Student: What is the target, and where does the binder sit on it?

Tutor: It is the archaeal protein HRbin02_00504, or possibly one domain of it. The binder, a nanobody, is modelled against a site made of largely hydrophobic strands and the neighbouring helices and loops. All the structures and binding effects we discuss are computed, not measured.

Student: Here is the target sequence: MISEEVGVGLVRLARSAIMKDLGLEKELHLESSLRSPAIRRGVFVTLYQHEKKELRGCMGLPLPRSNIVDDTITAARLAAFYDPRFPPLTPSEADRVVVELTLLTEPEEIISEPRSSLPEQIRIGLDGLIIEADEGAGILLPQVPVEYGWDAEEFLMHLCLKAGLRPTDWLRRDVKIYRFNADIFAEESPRGIVKRIMLKTPRT

And here is the starting nanobody: QVQLQESGGGLVQAGGSLRLSCVASGRINEYDRLVWFRQAPGKERKFVAAILGRRTEYAESVKGRFTISRDNAKNTVHLQMNSLKPEDTAVYYCHSENVEFGREYWGKGTQVTVSS

Modelled complex:
Amino acid sequence: MISEEVGVGLVRLARSAIMKDLGLEKELHLESSLRSPAIRRGVFVTLYQHEKKELRGCMGLPLPRSNIVDDTITAARLAAFYDPRFPPLTPSEADRVVVELTLLTEPEEIISEPRSSLPEQIRIGLDGLIIEADEGAGILLPQVPVEYGWDAEEFLMHLCLKAGLRPTDWLRRDVKIYRFNADIFAEESPRGIVKRIMLKTPRT
Amino acid sequence: QVQLQESGGGLVQAGGSLRLSCVASGRINEYDRLVWFRQAPGKERKFVAAILGRRTEYAESVKGRFTISRDNAKNTVHLQMNSLKPEDTAVYYCHSENVEFGREYWGKGTQVTVSS
């Protein structure tokens, strides 16, 4: 479990990287707590329009590429400027978005016999998913199915689509599905107090 | 496994135009950084142009003359090359990298020869 101090520091690092790239700050701010630790986690940065509560960007690295500091900076830049669903973030938007950081646990392959039972191993509001096939790969974070109201099978279907696969390809034996959990930290308001986020599980 | 296949190369007079295409055997999407490189005989491979999301980048030597574009429905990236010069003569390589997962693929190249 990621400590509050590290999670808060990484959110502030992600914000700082974005502000520097927008030309609104001259130097990157790295808190001393982030000198640490051999954290080996995938990291995603999500931007939400604060007032509208709408997605503004979400990208990252499912697996560690470098150290967590560099990977957080990379994820922040990808989310702000390279998410294909959105134009690059502008300086005027900086005070209207909140930064959310998602730190992924090590992915664990899920296996079922029959494969049609895989949905039974997926906990909505807790698990994120990765799909790997020869044709491509994809990831969806734990907050996604909660936001859209998906059940586990719908989650798998959309995961396939994210990877450029057919919606039923999770049934293939040559396709691997992994689950992971997340530590989530977010700004409460633009550049405001950073808090740990707990996802709400859907009523079963 | 994704495989990339370039086409559209050939011989052209200086000042002419060519359109290169690169077709992927698997899906490419907006999360893939698509790049053209070129390599002149006896030289290092050099960056020409890239596209990721809505952003394009160009080497200074080709700005205003070359245009990169993508057609995700056809799994294709293009390089429109106008006002060609003899120094544009090279083998042109298509490259794809998924920016989240780091999976990357290279094409085998297509020859472009610009005669004076």

Numbering runs sequentially along each chain, without an antibody scheme. What does the binder substitution Gly102Tyr do in the CDR3 loop?

Tutor: This mutant ranks worse than the start. Gly102 only grazes target Arg65, and with tyrosine the binder cannot be placed reliably. The loop may need glycine's small size or flexibility.

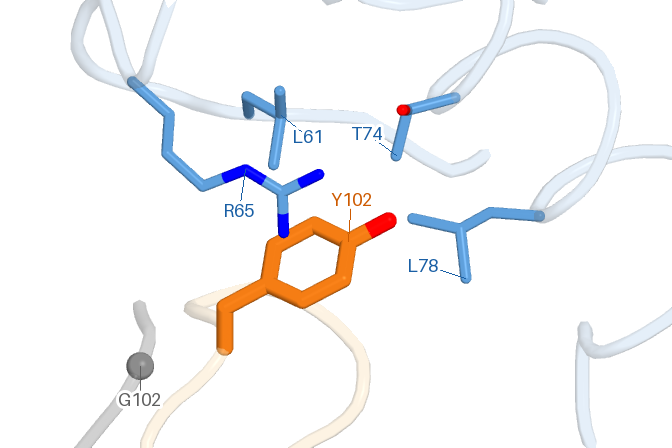
Gly102Tyr near target Leu61, Arg65 and Leu78, with the old residue gray, the new one orange and target residues blue. Here and below, any dashes link polar atoms that lie close in one sampled model; the description keeps to bonds found in a majority of the models.

Student: What about Arg54Gly, in CDR2?

Tutor: The predicted effect is positive, and this becomes the current lead. Arg54 rests against target Pro87, while glycine makes no lasting contact, which alone explains no gain. However, binder Arg55, previously against only target Tyr82, now also reaches Phe81 and Pro88, so perhaps the loop settles more comfortably.

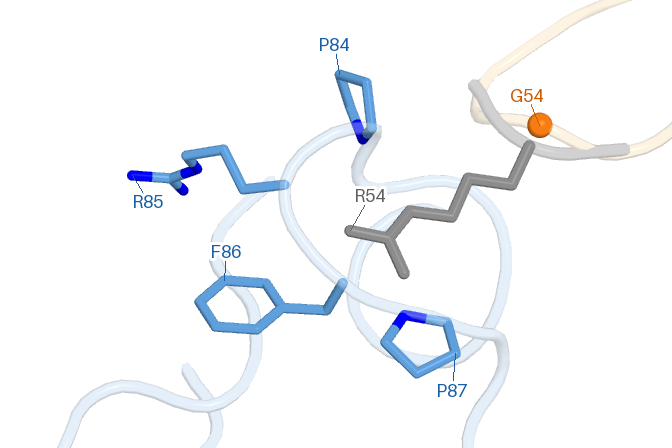
Arg54Gly beside target Pro84, Arg85, Phe86 and Pro87.

Student: Building on that, how does Arg55Thr + Phe101Trp fare?

Tutor: It ranks far worse, with no dependable binding arrangement. Binder Phe101 nestles among target Pro62, Ile130, Ala137, Gly138 and Ile139, a nonpolar patch where tryptophan may be too large. Threonine also lacks the reach of Arg55, so either substitution could be responsible.

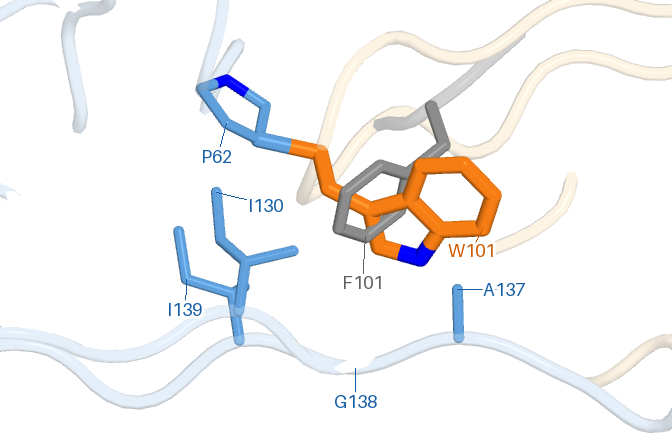
Phe101Trp among target Pro62, Ile130 and Ile139.

Student: And Leu52Phe + Arg103Glu?

Tutor: The pair is predicted to diminish binding greatly. In the current lead, Leu52 lies against target Tyr82, and Arg103 hydrogen-bonds to the backbone of target Ala133. Glutamate cannot donate that bond, and phenylalanine may crowd CDR2, but the mutant's placement is too uncertain to confirm either idea.

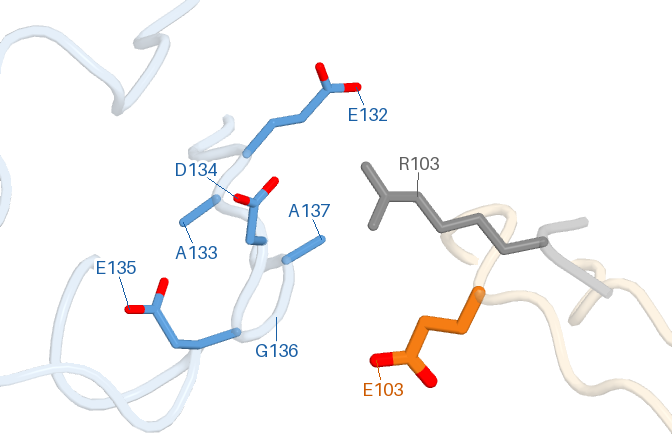
Arg103Glu beside the target stretch from Glu132 to Ala137.

Student: What happens with Arg55Lys + Gly102Pro?

Tutor: The predicted effect is strongly negative, and no convincing complex emerges. Lysine keeps the charge but lacks arginine's flat end group, which may suit target Phe81 and Tyr82. Proline restricts the CDR3 backbone near target Arg65. That fits a need for glycine, although the pair does not isolate it.

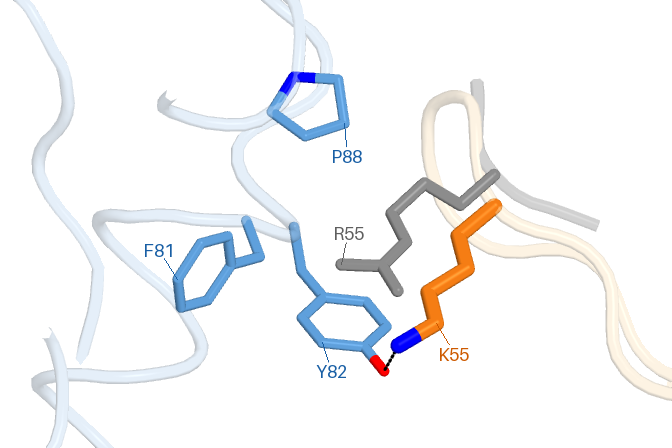
Arg55Lys with target Phe81, Tyr82 and Pro88.

Student: How about Arg55Tyr + Phe101His?

Tutor: That ranks far worse, with the binder's position unresolved. Histidine keeps a ring but is more polar than phenylalanine, probably a poor match for target Ile130 and Ile139. Tyrosine may separately disturb the contacts Arg55 makes around target Phe81.

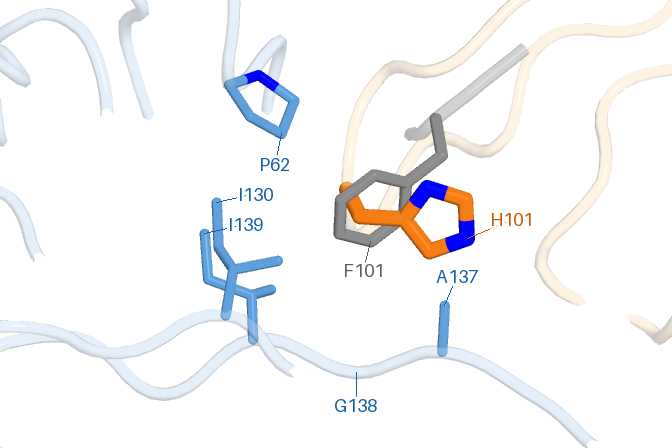
Phe101His among target Pro62, Ile130 and Ile139.

Student: What does Leu52Gly do?

Tutor: It is predicted to diminish binding sharply. Glycine removes the side chain that meets target Tyr82, and the binder has no clear placement. In the current lead, that hydrophobic contact may help hold CDR2 in position.

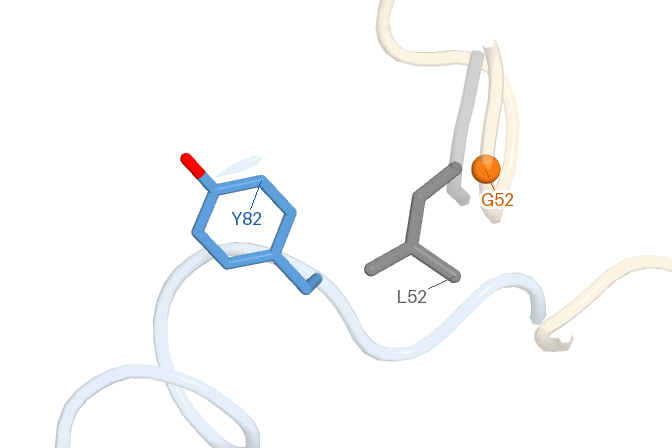
Leu52Gly near target Tyr82, with the mutant laid onto the earlier design's pose.

Student: And Glu30Tyr + Leu52Trp?

Tutor: This mutant ranks far worse and yields no trustworthy complex. Binder Glu30, in CDR1, leans on target Pro84, and Leu52 on target Tyr82. Aromatic rings can suit such partners, but these may be too bulky for the available space.

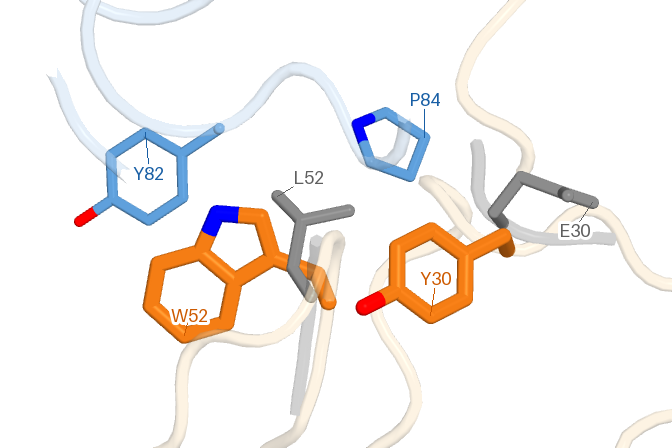
Glu30Tyr + Leu52Trp near target Tyr82 and Pro84, overlaid on the earlier design's pose.

Student: What about Asp32Tyr, also in CDR1?

Tutor: The predicted effect is negative. Neither aspartate nor tyrosine touches the target consistently here, so the contacts do not explain the result.

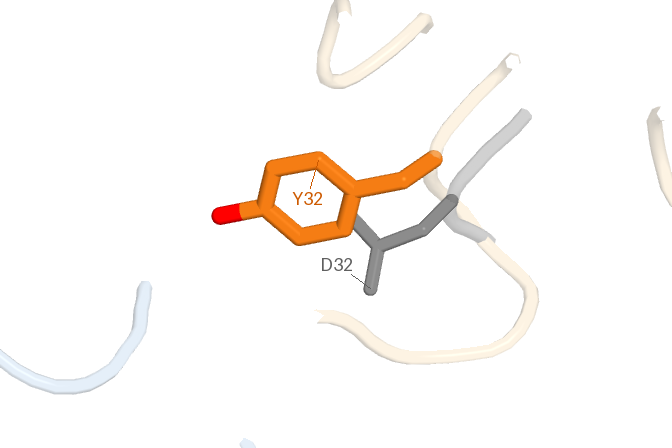
Asp32Tyr, with no target residue close enough to be drawn.

Student: How does Glu100Phe + Phe101Glu compare?

Tutor: It ranks far worse, without a credible bound structure. Binder Glu100 lies against target Phe44, Met59 and Pro62, and hydrogen-bonds to the backbone of Gly60, while its own backbone bonds to target Arg65. Phenylalanine cannot make the side-chain bond, and Glu101 would bring charge into the nonpolar patch. The order of these side chains appears to matter, since overall composition is unchanged.

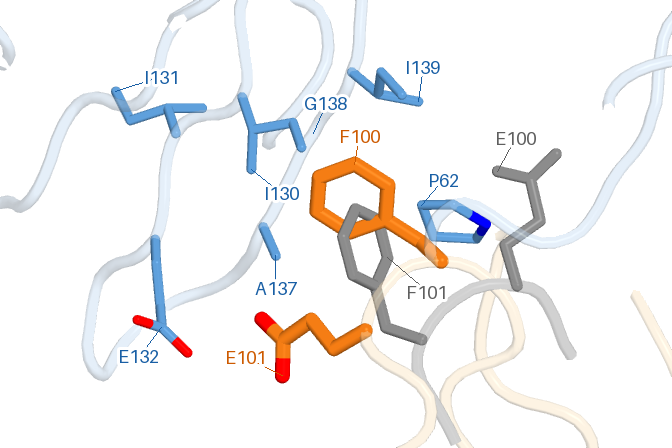
Glu100Phe + Phe101Glu near target Pro62, Ile130, Glu132 and Ile139.

Student: What is the outcome for Gly53Gln + Val99Trp?

Tutor: The predicted effect is strongly negative. Binder Gly53 skims target Tyr82, Pro84 and Phe86, while Val99 meets target Leu78 and bonds through its backbone to target Arg65. Both substitutions add bulk close to the target, so crowding is plausible, though no reliable structure shows it.

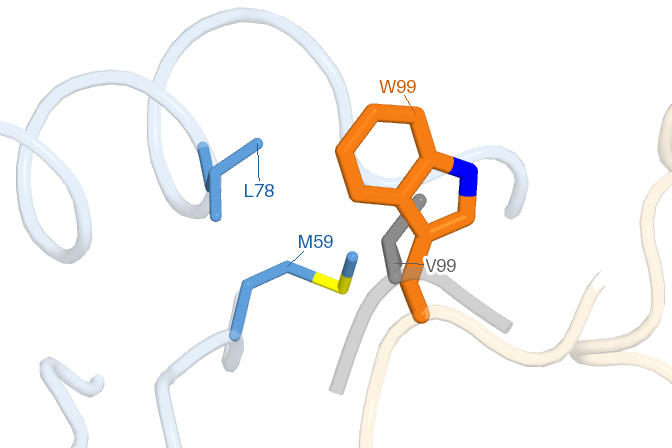
Val99Trp beside target Met59 and Leu78.

Student: And Glu100Gln?

Tutor: It is predicted to diminish binding, and the binder's placement becomes uncertain. Glutamine has nearly the same shape as glutamate but no charge. A carboxylate may therefore be the better hydrogen-bond acceptor for the backbone of target Gly60.

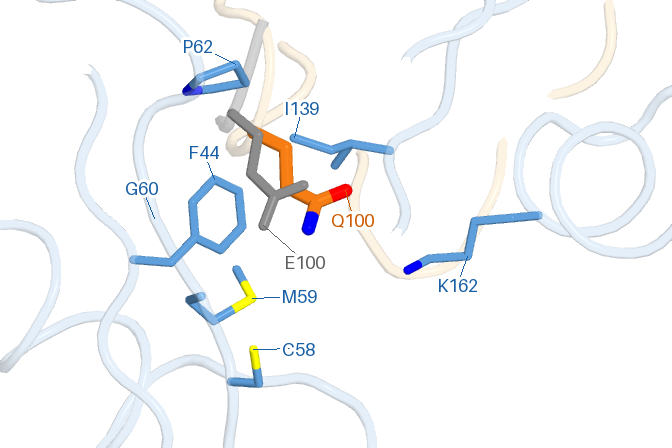
Glu100Gln with target Phe44, Met59, Gly60 and Lys162.

Student: What does Gly53Asn do?

Tutor: It ranks worse. Asparagine settles against target Pro84, where glycine lightly brushes Tyr82, Pro84 and Phe86. The closer contact may not repay the cost of fitting a side chain into this part of the loop.

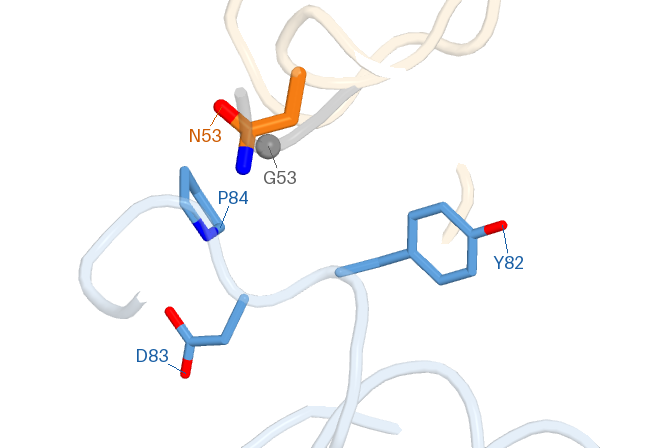
Gly53Asn beside target Tyr82, Asp83 and Pro84.

Student: And Gly53Trp, at the same position?

Tutor: That is predicted to diminish binding greatly, leaving no well-defined complex. Taken with asparagine, it suggests that there is little room beside target Tyr82 and Pro84, and that a larger side chain costs more.

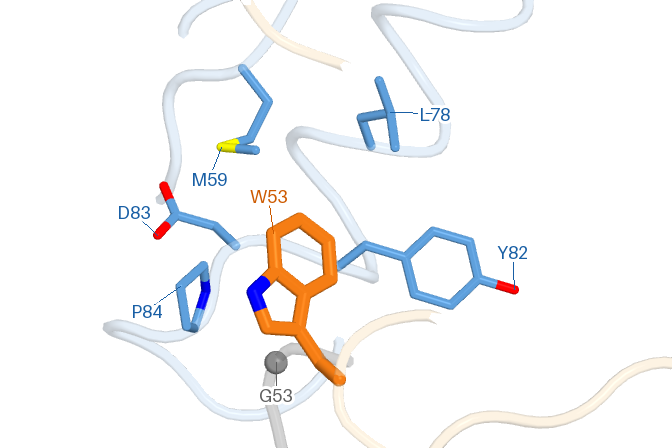
Gly53Trp near target Met59, Leu78, Tyr82 and Pro84.

Student: How does Glu30Tyr + Gly53Pro fare?

Tutor: It ranks far worse, and the binder cannot be positioned with confidence. Both original residues lie by target Pro84. Proline could force an unsuitable backbone shape, or tyrosine could disrupt the contact that Glu30 makes. Their effects cannot be separated.

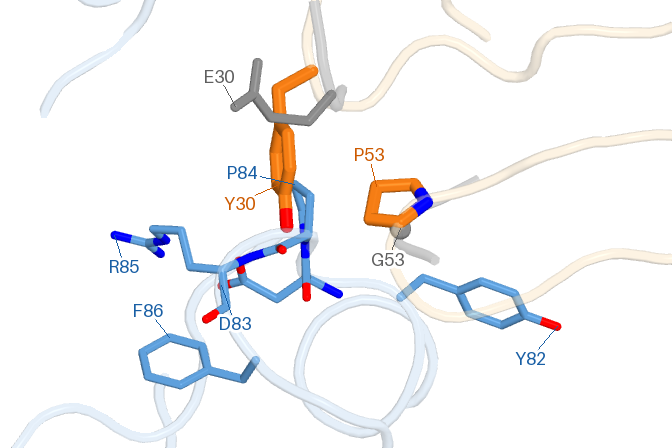
Glu30Tyr + Gly53Pro along target Tyr82 to Phe86, laid onto the earlier design's pose.

Student: What about Asp32Tyr + Leu52Gly?

Tutor: The pair is predicted to boost binding greatly, and becomes the current lead. Leucine's contact with target Tyr82 is gone, and Tyr32 and Gly52 merely graze target Pro84. Elsewhere, binder Arg27 gains a backbone-to-backbone hydrogen bond with target Gly164, and binder Asn29 gains bonds to the backbones of target Leu161 and Lys162. Meanwhile, binder Glu30 and Tyr31 leave target Pro84, and Tyr31 also leaves target Met59.

Each substitution ranks worse alone, so the benefit depends on the combination. Together they may let the loops reseat, exchanging some packing for hydrogen bonds.

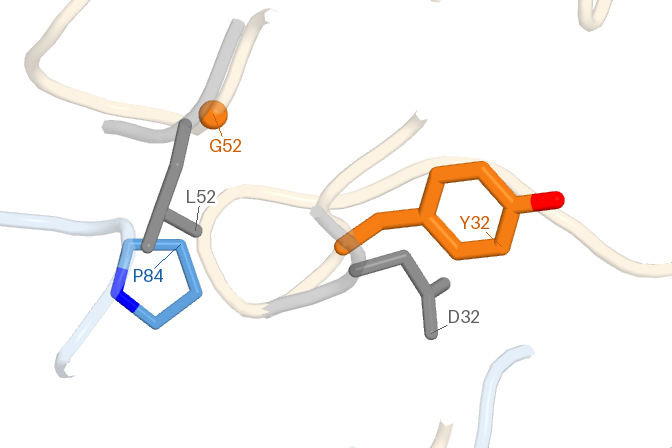
Asp32Tyr + Leu52Gly near target Pro84, with the old binder laid onto the new pose.

Student: From there, what does Arg33Phe + Glu100Trp do?

Tutor: The predicted effect is strongly negative, with no reliable complex. In the current lead, Arg33 lies against target Tyr82 and Pro84 and hydrogen-bonds to Tyr82, while Glu100 still bonds to the backbone of target Gly60. The aromatic replacements probably forfeit those bonds, and tryptophan may not fit beside target Phe44 and Met59.

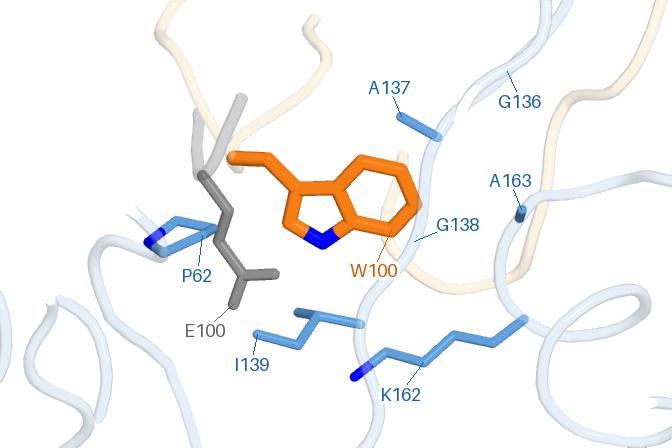
Glu100Trp near target Pro62, Ile139 and Lys162, overlaid on the earlier design's pose.

Student: Which design comes out best overall?

Tutor: The one carrying Asp32Tyr + Leu52Gly + Arg54Gly. It ranks far better than the start, although its interface is predicted with only moderate confidence. Its sequence is: QVQLQESGGGLVQAGGSLRLSCVASGRINEYYRLVWFRQAPGKERKFVAAIGGGRTEYAESVKGRFTISRDNAKNTVHLQMNSLKPEDTAVYYCHSENVEFGREYWGKGTQVTVSS

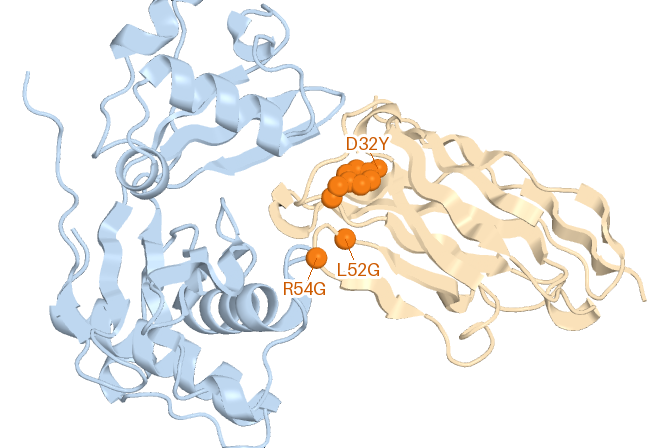
The whole final complex, with the target pale blue, the binder pale orange and side chains that differ from the start as orange spheres.

Student: So what does this target want from a binder?

Tutor: In CDR3, the predictions favor compact, hydrophobic Val99 by target Leu78, a carboxylate at position 100 for the backbone of target Gly60, and Phe101 in the patch around target Ile130 and Ile139. They also favor keeping flexible Gly102, and Arg103 as a donor to the backbone of target Ala133. Only Glu100 and Gly102 are supported by single substitutions, so the other preferences are less certain.

In CDR2, they favor glycines from 52 to 54, provided Gly52 comes with Tyr32. The backbones of Gly53 and Gly54 then bond to that of target Pro84, while binder Arg55 bonds to the backbones of target Phe81 and Phe86. CDR1 contributes hydrogen bonds from Arg27 and Asn29 to the target backbone around Lys162, and from Arg33 to target Tyr82.

The predictions argue against adding side chains at binder positions 53 or 102, neutralizing Glu100, or loading the contact loops with bulky rings. They favor loops that can lie close enough to hydrogen-bond with the target's backbone, around a well-fitted hydrophobic contact.